# Tuning a minibinder against ribosome-binding factor A

The starting design is a helical minibinder of 65 residues, and its target is ribosome-binding factor A from Eubacteriales. Every structure and effect described here is a prediction from a structural model, unverified by measurement.

Target sequence: MSYQRAERIAEEIKRELSDILRSHVRDPRITEMVSVVKVEVSKDLRHAKIYVSVLGDKEEKQKTMEGLDRATGFIRKELGQRLGLRYVPEIRFILDESIEYSIHIAQKIEELKKKEQDENQ

Starting design: PSLTDILEELTKMTKEMVEYAKPKEIKEVFRKLKSFIERNVPKSYQNEFIDILIQLMNHFIKLKQ

Folding the sequences together gives this model.
Amino acid sequence: MSYQRAERIAEEIKRELSDILRSHVRDPRITEMVSVVKVEVSKDLRHAKIYVSVLGDKEEKQKTMEGLDRATGFIRKELGQRLGLRYVPEIRFILDESIEYSIHIAQKIEELKKKEQDENQ
Amino acid sequence: PSLTDILEELTKMTKEMVEYAKPKEIKEVFRKLKSFIERNVPKSYQNEFIDILIQLMNHFIKLKQ
């Protein structure tokens, strides 16, 4: 198993999961103000940690995390279908309250510039 | 306008709106900024921009404290 494959799978999970949470999960405990911040996939591809940011008070954060835990089976199924994985990593949601936004915006700008260039070519 | 231009405008709008918002108004601010994304960002990029919006709002709310 290469580290490059785990990183690529993590990037794919991050992108697809943002859509799954917004468009396919219908749990009222899960607030619409949830963001997938980072995904870490183990070297053996068996486990994935999903770091999320939730905008809301303590109760809204707690309810969202409970909803995500209950939806884990559905989310794993959706990820498997979208990514074509033979074996989907076991996922675990972790509330991340410490992420600083400023170090990521420059990265996001560069990523958007690359995507625009790739689409125009 | 480019996606970079839209992101810069979103950042400016988010900073201004969060600065003057009361805690009870944060959900409405999110929905207004999400609507801006839906009107201005191609659908394939909207989820990424909404993720950025949530992170921006968390950042500016923290700076007020």

The binder's helix 3 supplies most of the interface. It lies against the target's C-terminal helix, from Tyr101 to Glu119, and also meets the strands around Ser35 and Ser53 and a polar patch formed by Ser18, Asp19 and Arg22. Binder helix 2 covers the target loop residues Glu32, Met33 and Leu55, while helix 1 leans on the C-terminal helix.

Each trial makes one or more substitutions in the working design, the best variant so far, and is compared with it.

## Along the target's C-terminal helix and neighboring strands

Trial 1 makes Q55L in helix 3, where the binder's Gln55 hydrogen-bonds to target Ser35. In the model, Q55L seems to enhance affinity. The leucine gives up that bond and lies against target Tyr101, His104, Ile105 and Lys108. Their rings and aliphatic carbons offer a largely nonpolar surface, and covering it is probably worth more than the hydrogen bond. Q55L enters the working design.

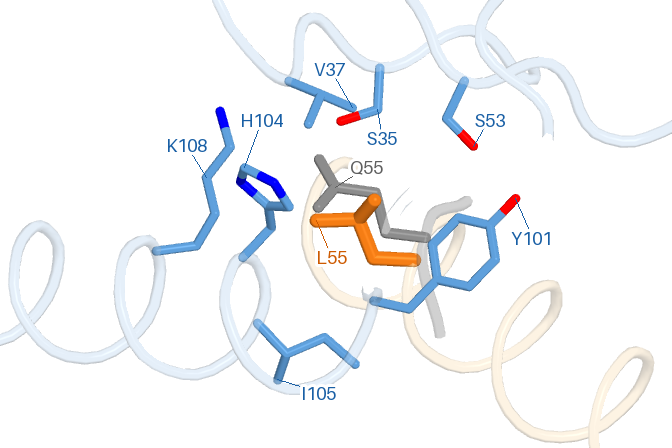
Q55L, with the old side chain in gray, the new one in orange, and target residues including Ser35, Tyr101, His104, Ile105 and Lys108 in blue. Only one of the repeated predictions is pictured each time, with dashes for its possible hydrogen bonds; the description keeps to bonds found in a majority of the models.

Trial 2 moves a turn along the helix with N58V. Binder Asn58 hydrogen-bonds to target Ser53 and touches Tyr101. Set against the working design, the variant's predicted binding is inferior. Valine contacts target Leu55 and Tyr101 but cannot bond to Ser53. This short, β-branched side chain may bury too little to repay the loss, and Asn58 stays.

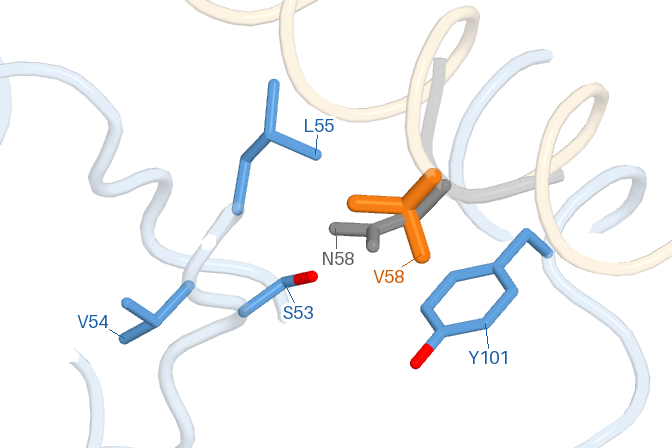
N58V beside target Ser53, Val54, Leu55 and Tyr101.

Trial 3 combines Y45V/L55V. Binder Tyr45 lies across target Leu112, Lys115, Glu116 and Glu119, hydrogen-bonding to the last, while binder Leu55 spans target Tyr101 to Lys108. The sequence containing both valines is computed to bind more loosely. Val45 no longer reaches the glutamates, and Val55 loses target Lys108. Reduced coverage of the target helix is a likely cause, though the cost cannot be divided between the substitutions. Neither is kept.

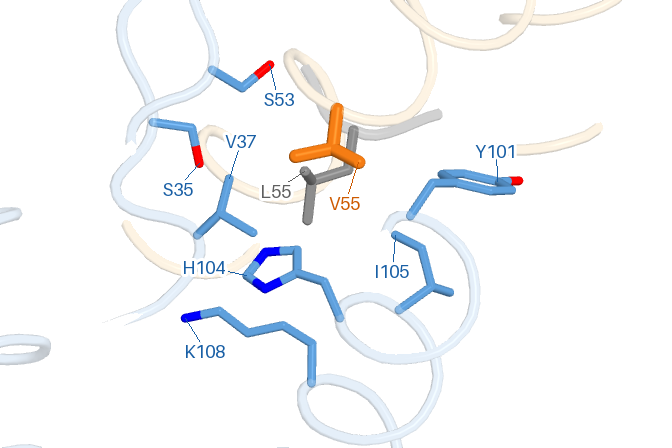
L55V among target residues including Tyr101, His104, Ile105 and Lys108.

## The loop at target Glu32 and Met33

Trial 4 makes F30K in helix 2, where binder Phe30 rests on target Glu32 and Met33. The substitution seems to diminish predicted affinity and is dropped. Lysine forms a salt bridge with target Glu32, bonds to its backbone and touches target Leu55, but it leaves Met33. Elsewhere, binder Asp51 loses its bond to target Ser18. Charged groups must shed water to pair up, so the new polar contacts may be a poor exchange for an aromatic ring against methionine.

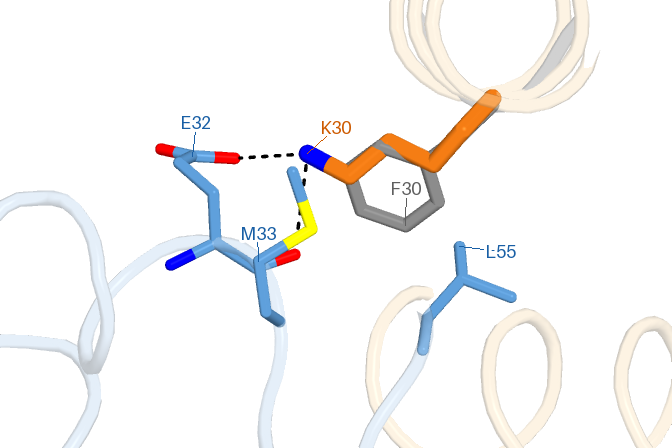
F30K with target Glu32, Met33 and Leu55.

## Facing target Ile105 and Ile109

Trial 5, I52V, removes a single carbon from binder Ile52, which sits against target Lys108 and Ile109. Compared with the working design, the variant's modelled binding is far inferior. Valine keeps Lys108 but falls short of Ile109. Binder Tyr45 also loses target Leu112, and binder Leu55 loses Lys108, so the small change may loosen the fit along the helix. Ile52 stays.

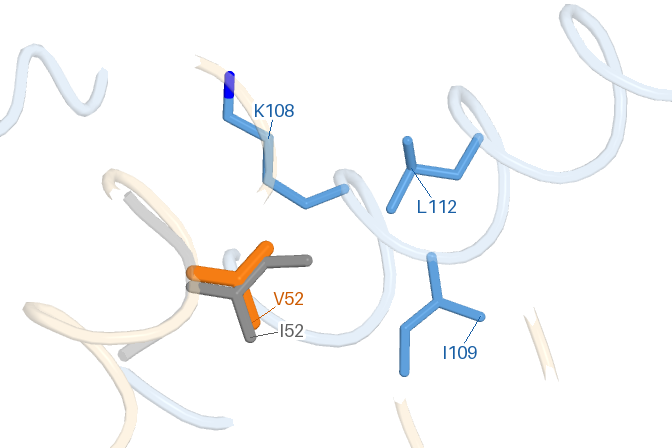
I52V opposite target Lys108, Ile109 and Leu112.

Trial 6 makes L56Q, replacing a binder leucine that touches target Ile105. This sequence is expected to bind about as tightly as before. Glutamine touches Ile105 too, perhaps through its methylene groups, which suggests that the contact does not require a wholly nonpolar side chain. The working design keeps Leu56.

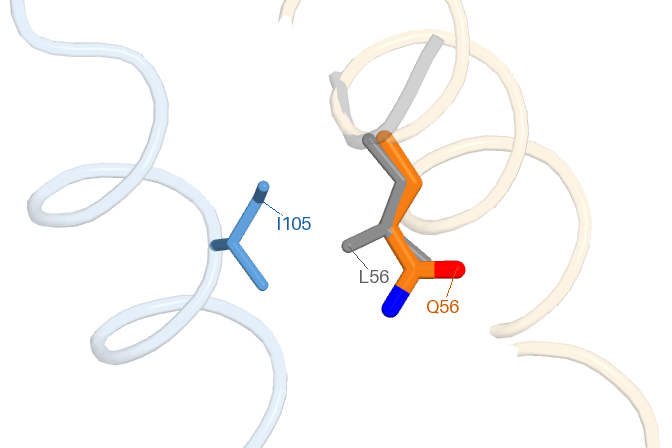
L56Q next to target Ile105.

## Binder helix 1 and the polar rim

Trial 7 combines L3K/N47L. Binder Leu3 rests against target Glu116, and binder Asn47 only grazes target Ser18, Asp19 and Arg22. The pair is predicted to diminish affinity and is set aside. Lys3 forms a salt bridge with Glu116 and Leu47 lies on Asp19 and Arg22, while binder Glu48 loses target Leu112. An exposed salt bridge may earn little, and leucine may shield charged groups from water without offering a partner. Either substitution could be responsible.

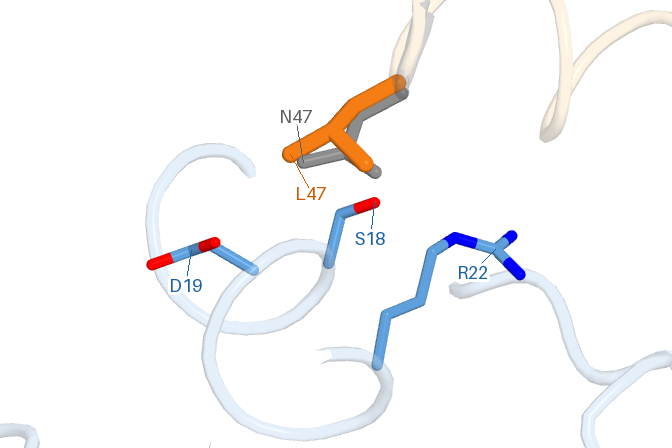
N47L near target Ser18, Asp19 and Arg22.

Trial 8 makes L7V, shortening a helix 1 residue that contacts target Ile109. The variant's computed binding is essentially indistinguishable from that of the working design, which retains Leu7. Valine still reaches Ile109, and binder Leu3 picks up target Leu112, possibly offsetting losses nearby. One such loss is the contact of binder Ile52 with Ile109, so that contact alone is unlikely to explain the large cost of I52V.

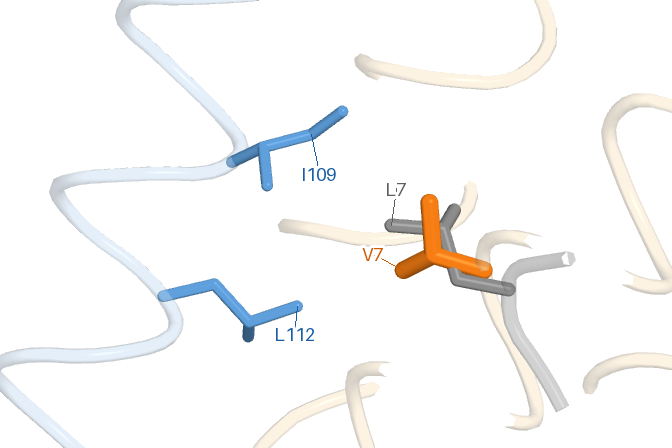
L7V with target Ile109 and Leu112.

## The edges of the interface

Trial 9 combines R31H/K62H. Binder Arg31, in helix 2, makes only glancing contact with target Glu32, and binder Lys62, near the end of helix 3, lies against target Tyr101. The sequence containing both histidines is predicted to bind more tightly. His31 hydrogen-bonds to Glu32, while His62 contacts target Ile99 as well as Tyr101. Histidine offers both hydrogen-bonding nitrogens and a flat surface, with less flexibility than the residues it replaces, so either site could benefit. This trial cannot separate them, and both are carried forward.

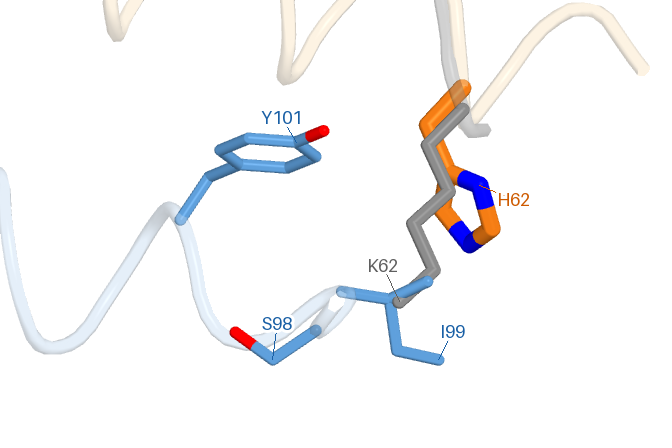
K62H beside target Ser98, Ile99 and Tyr101.

## The middle of binder helix 3

Trial 10 makes F49L, where binder Phe49 meets target Leu112. The substitution seems to leave modelled affinity intact. Leucine maintains the contact, suggesting that an aromatic ring is optional here. Binder Lys27 loses its contact with target Met33 and its salt bridge to Glu60 without evident net cost. Phe49 remains in the working design.

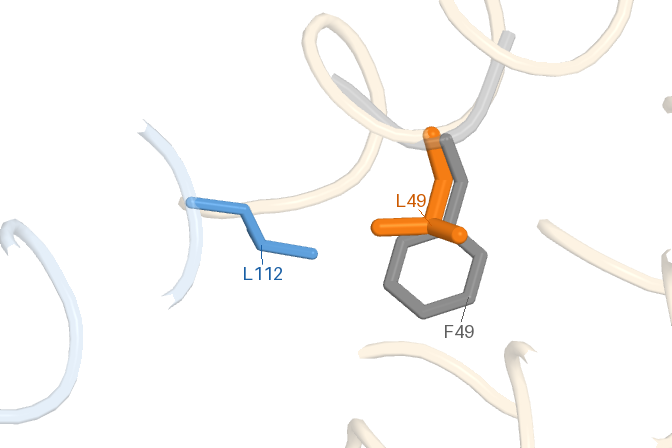
F49L against target Leu112.

Trial 11, I52M, returns to the binder isoleucine that touches target Lys108 and Ile109. Measured against the working design only in the model, the variant's binding is inferior, and Ile52 stays. Methionine contacts Lys108 but misses Ile109 despite its length, and binder Glu48 loses target Leu112. Since both a shorter and a longer nonpolar residue fare worse, the site probably favors isoleucine's particular shape.

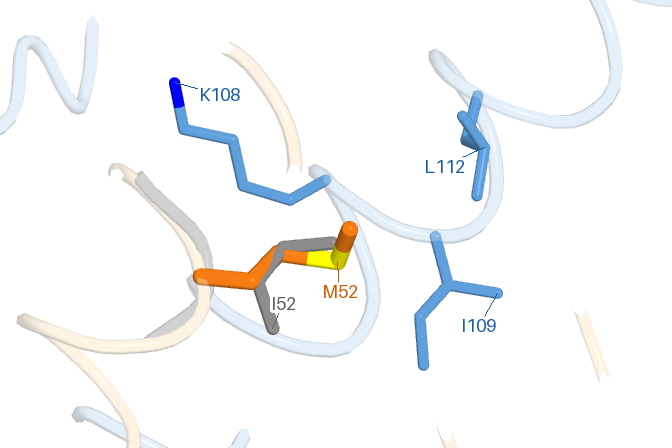
I52M opposite target Lys108, Ile109 and Leu112.

Trial 12 makes D51I. Binder Asp51 hydrogen-bonds to target Ser18 and forms salt bridges with Arg22 and Lys108. The sequence containing D51I is expected to bind far more loosely and is discarded. Isoleucine touches target Ser35 and Lys108 but replaces none of the polar bonds. The carboxylate links positive charges on separate target helices, and removing it likely leaves them uncompensated beside a nonpolar group.

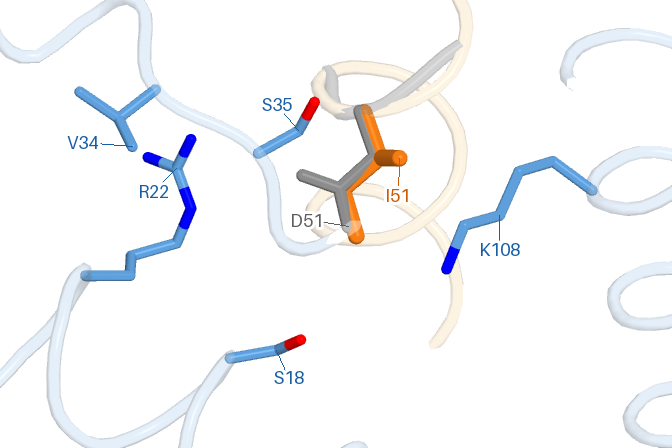
D51I among target Ser18, Arg22, Val34, Ser35 and Lys108.

## Over the target's strands and the adjoining helix

Trial 13 makes I54W, where binder Ile54 sits on target Met33, Val34 and Ser35. I54W seems to diminish predicted affinity sharply. Tryptophan spreads onto target Glu32, Val54 and Leu55 and bonds to Ser53, but binder Asn47 and Ile50 both lose their hold on target Arg22. The bulky ring may prevent the rest of the helix from seating well: a residue can touch more of the target while the whole design fits less well. Ile54 stays.

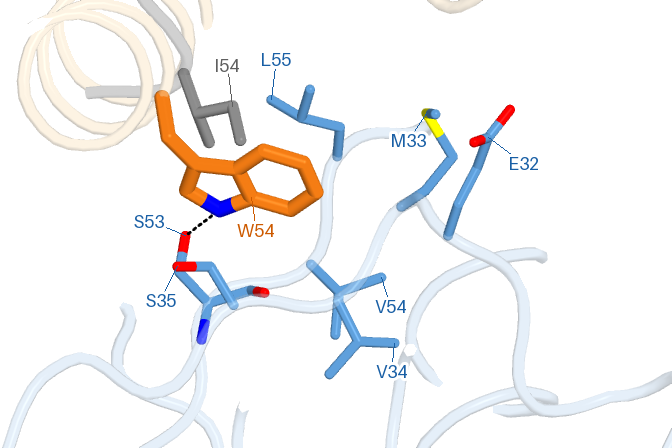
I54W with target Glu32 through Ser35 and Ser53 through Leu55.

Trial 14 makes N58L. In the working design, binder Asn58 bonds to target Ser53 and touches target Leu55 and Tyr101. The variant's computed binding comes out superior. Leucine sacrifices the hydrogen bond, keeps the other contacts and adds target Val54, while binder Leu55 gains target Ser35. Valine in trial 2 gives up the same bond without reaching Val54, so leucine's longer reach and greater ease in a helix may explain the difference. N58L joins the working design.

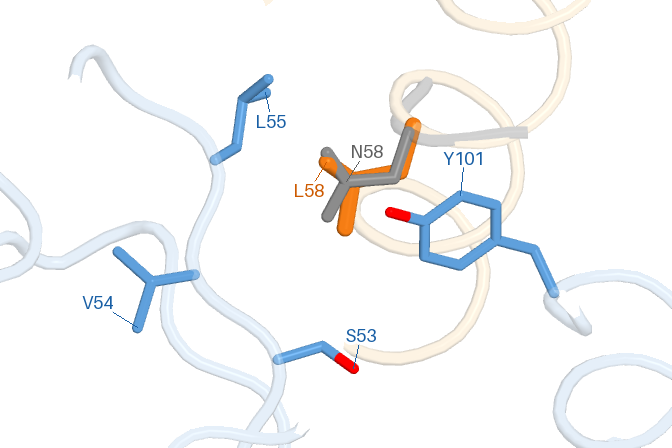
N58L beside target Ser53, Val54, Leu55 and Tyr101.

Trial 15 makes L56M at the binder position that touches target Ile105. This sequence is predicted to bind with much the same tightness. Methionine preserves the contact, as glutamine does, so the position appears tolerant of side chains of roughly this size. Leu56 is retained.

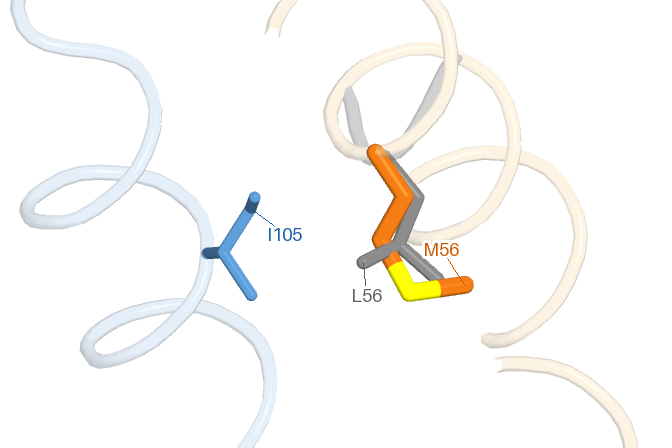
L56M next to target Ile105.

Trial 16, I54H, again replaces the binder isoleucine lying on target Met33, Val34 and Ser35. In the model it seems to diminish affinity greatly, and it is not kept. Histidine bonds to target Ser53 and the backbone of Met33, and extends to target Val54 and Leu55. Meanwhile binder Asp51 loses target Ser18 and Ser35, and binder Ile26 loses target Leu55. As with tryptophan, accommodating a ring probably disturbs the neighbors, and burying a polar one may add to the cost.

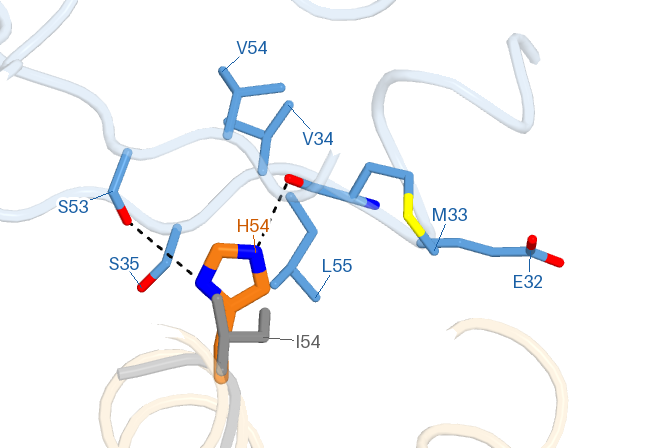
I54H with target residues including Met33, Val34, Ser35 and Ser53.

Trial 17 combines Y45R/I54L. Binder Tyr45 covers the target helix from Leu112 to Glu119, and binder Ile54 covers target Met33 to Ser35. Set against the working design, this variant's predicted binding is far inferior. Arg45 forms a salt bridge with Glu119 and bonds to the backbone of Leu112, but rests only on target Lys115. Nearby, binder Ser44 and Glu48 lose contacts with that helix. Leu54 keeps isoleucine's partners and adds target Leu55. The missing tyrosine ring, the altered branching at position 54, or both may be responsible, and neither substitution is kept.

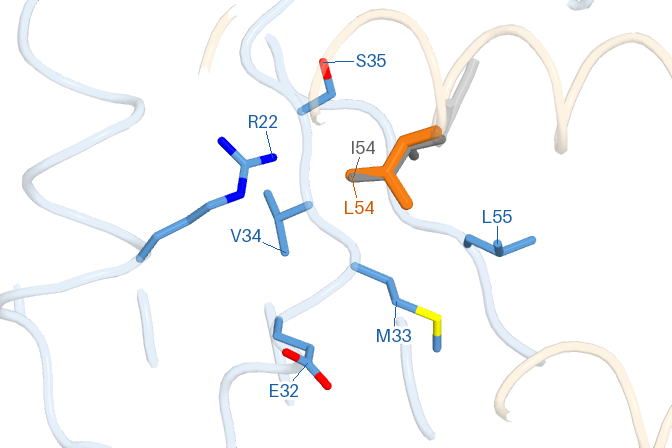
I54L with target residues including Met33, Val34, Ser35 and Leu55.

## Binder helix 2 at target Glu32

Trial 18 makes H31R, restoring the starting residue where binder His31 hydrogen-bonds to target Glu32. The sequence containing H31R is computed to bind about as tightly, and His31 stays. Arginine merely brushes Glu32, so the hydrogen bond appears to add little. This points to K62H as the likelier source of the gain in trial 9, although the comparison is now made with Leu58 present.

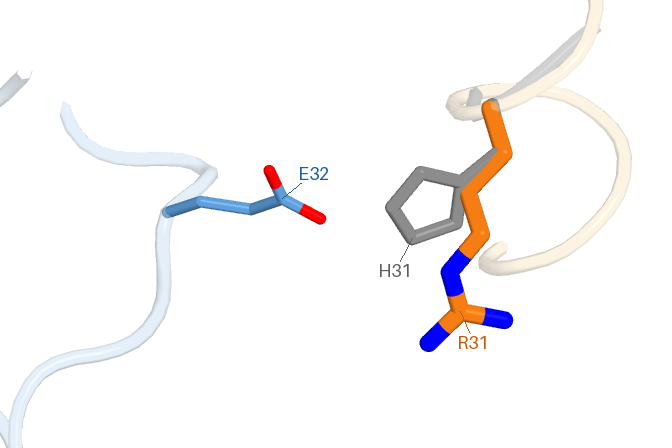
H31R near target Glu32.

## The whole interface

The best design overall is the variant from trial 14, which carries R31H/Q55L/N58L/K62H. It is predicted to bind far better than the starting design, and its interface is modelled with confidence.

Final design: PSLTDILEELTKMTKEMVEYAKPKEIKEVFHKLKSFIERNVPKSYQNEFIDILILLMLHFIHLKQ

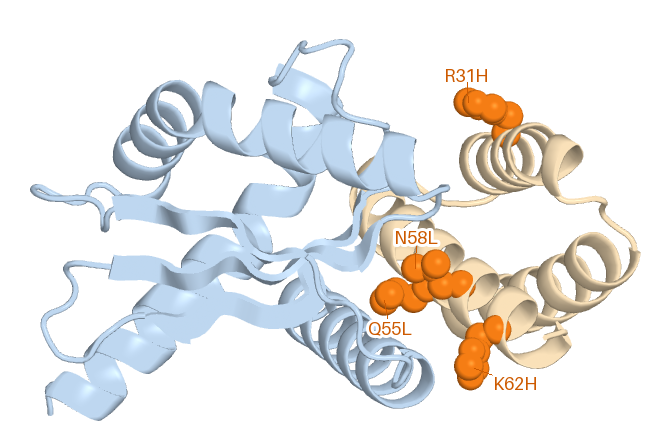
The final complex, with the target in pale blue, the binder in pale orange, and the side chains that differ from the start as orange spheres.

The predictions favor a binder whose helix 3 pairs a charged anchor with closely fitted aliphatic residues. Aspartate at binder position 51 engages target Ser18, Arg22 and Lys108. Isoleucine is preferred at 52, against target Lys108 and Ile109, and at 54, against target Met33 to Ser35. Leucine suits 55, along the target's C-terminal helix, and 58, where it reaches target Val54, Leu55 and Tyr101.

Around this core, the predictions favor phenylalanine over lysine at binder position 30 and probably histidine at 62. Tyrosine at 45 looks worth keeping, though it is only ever replaced alongside another residue. Positions 7, 31, 49 and 56 tolerate the alternatives tried.

The predictions argue against a nonpolar residue at binder position 51, rings at 54, a shorter or more flexible side chain at 52, and valine at 58. They also discourage gaining a hydrogen bond or salt bridge at the expense of a snug nonpolar fit.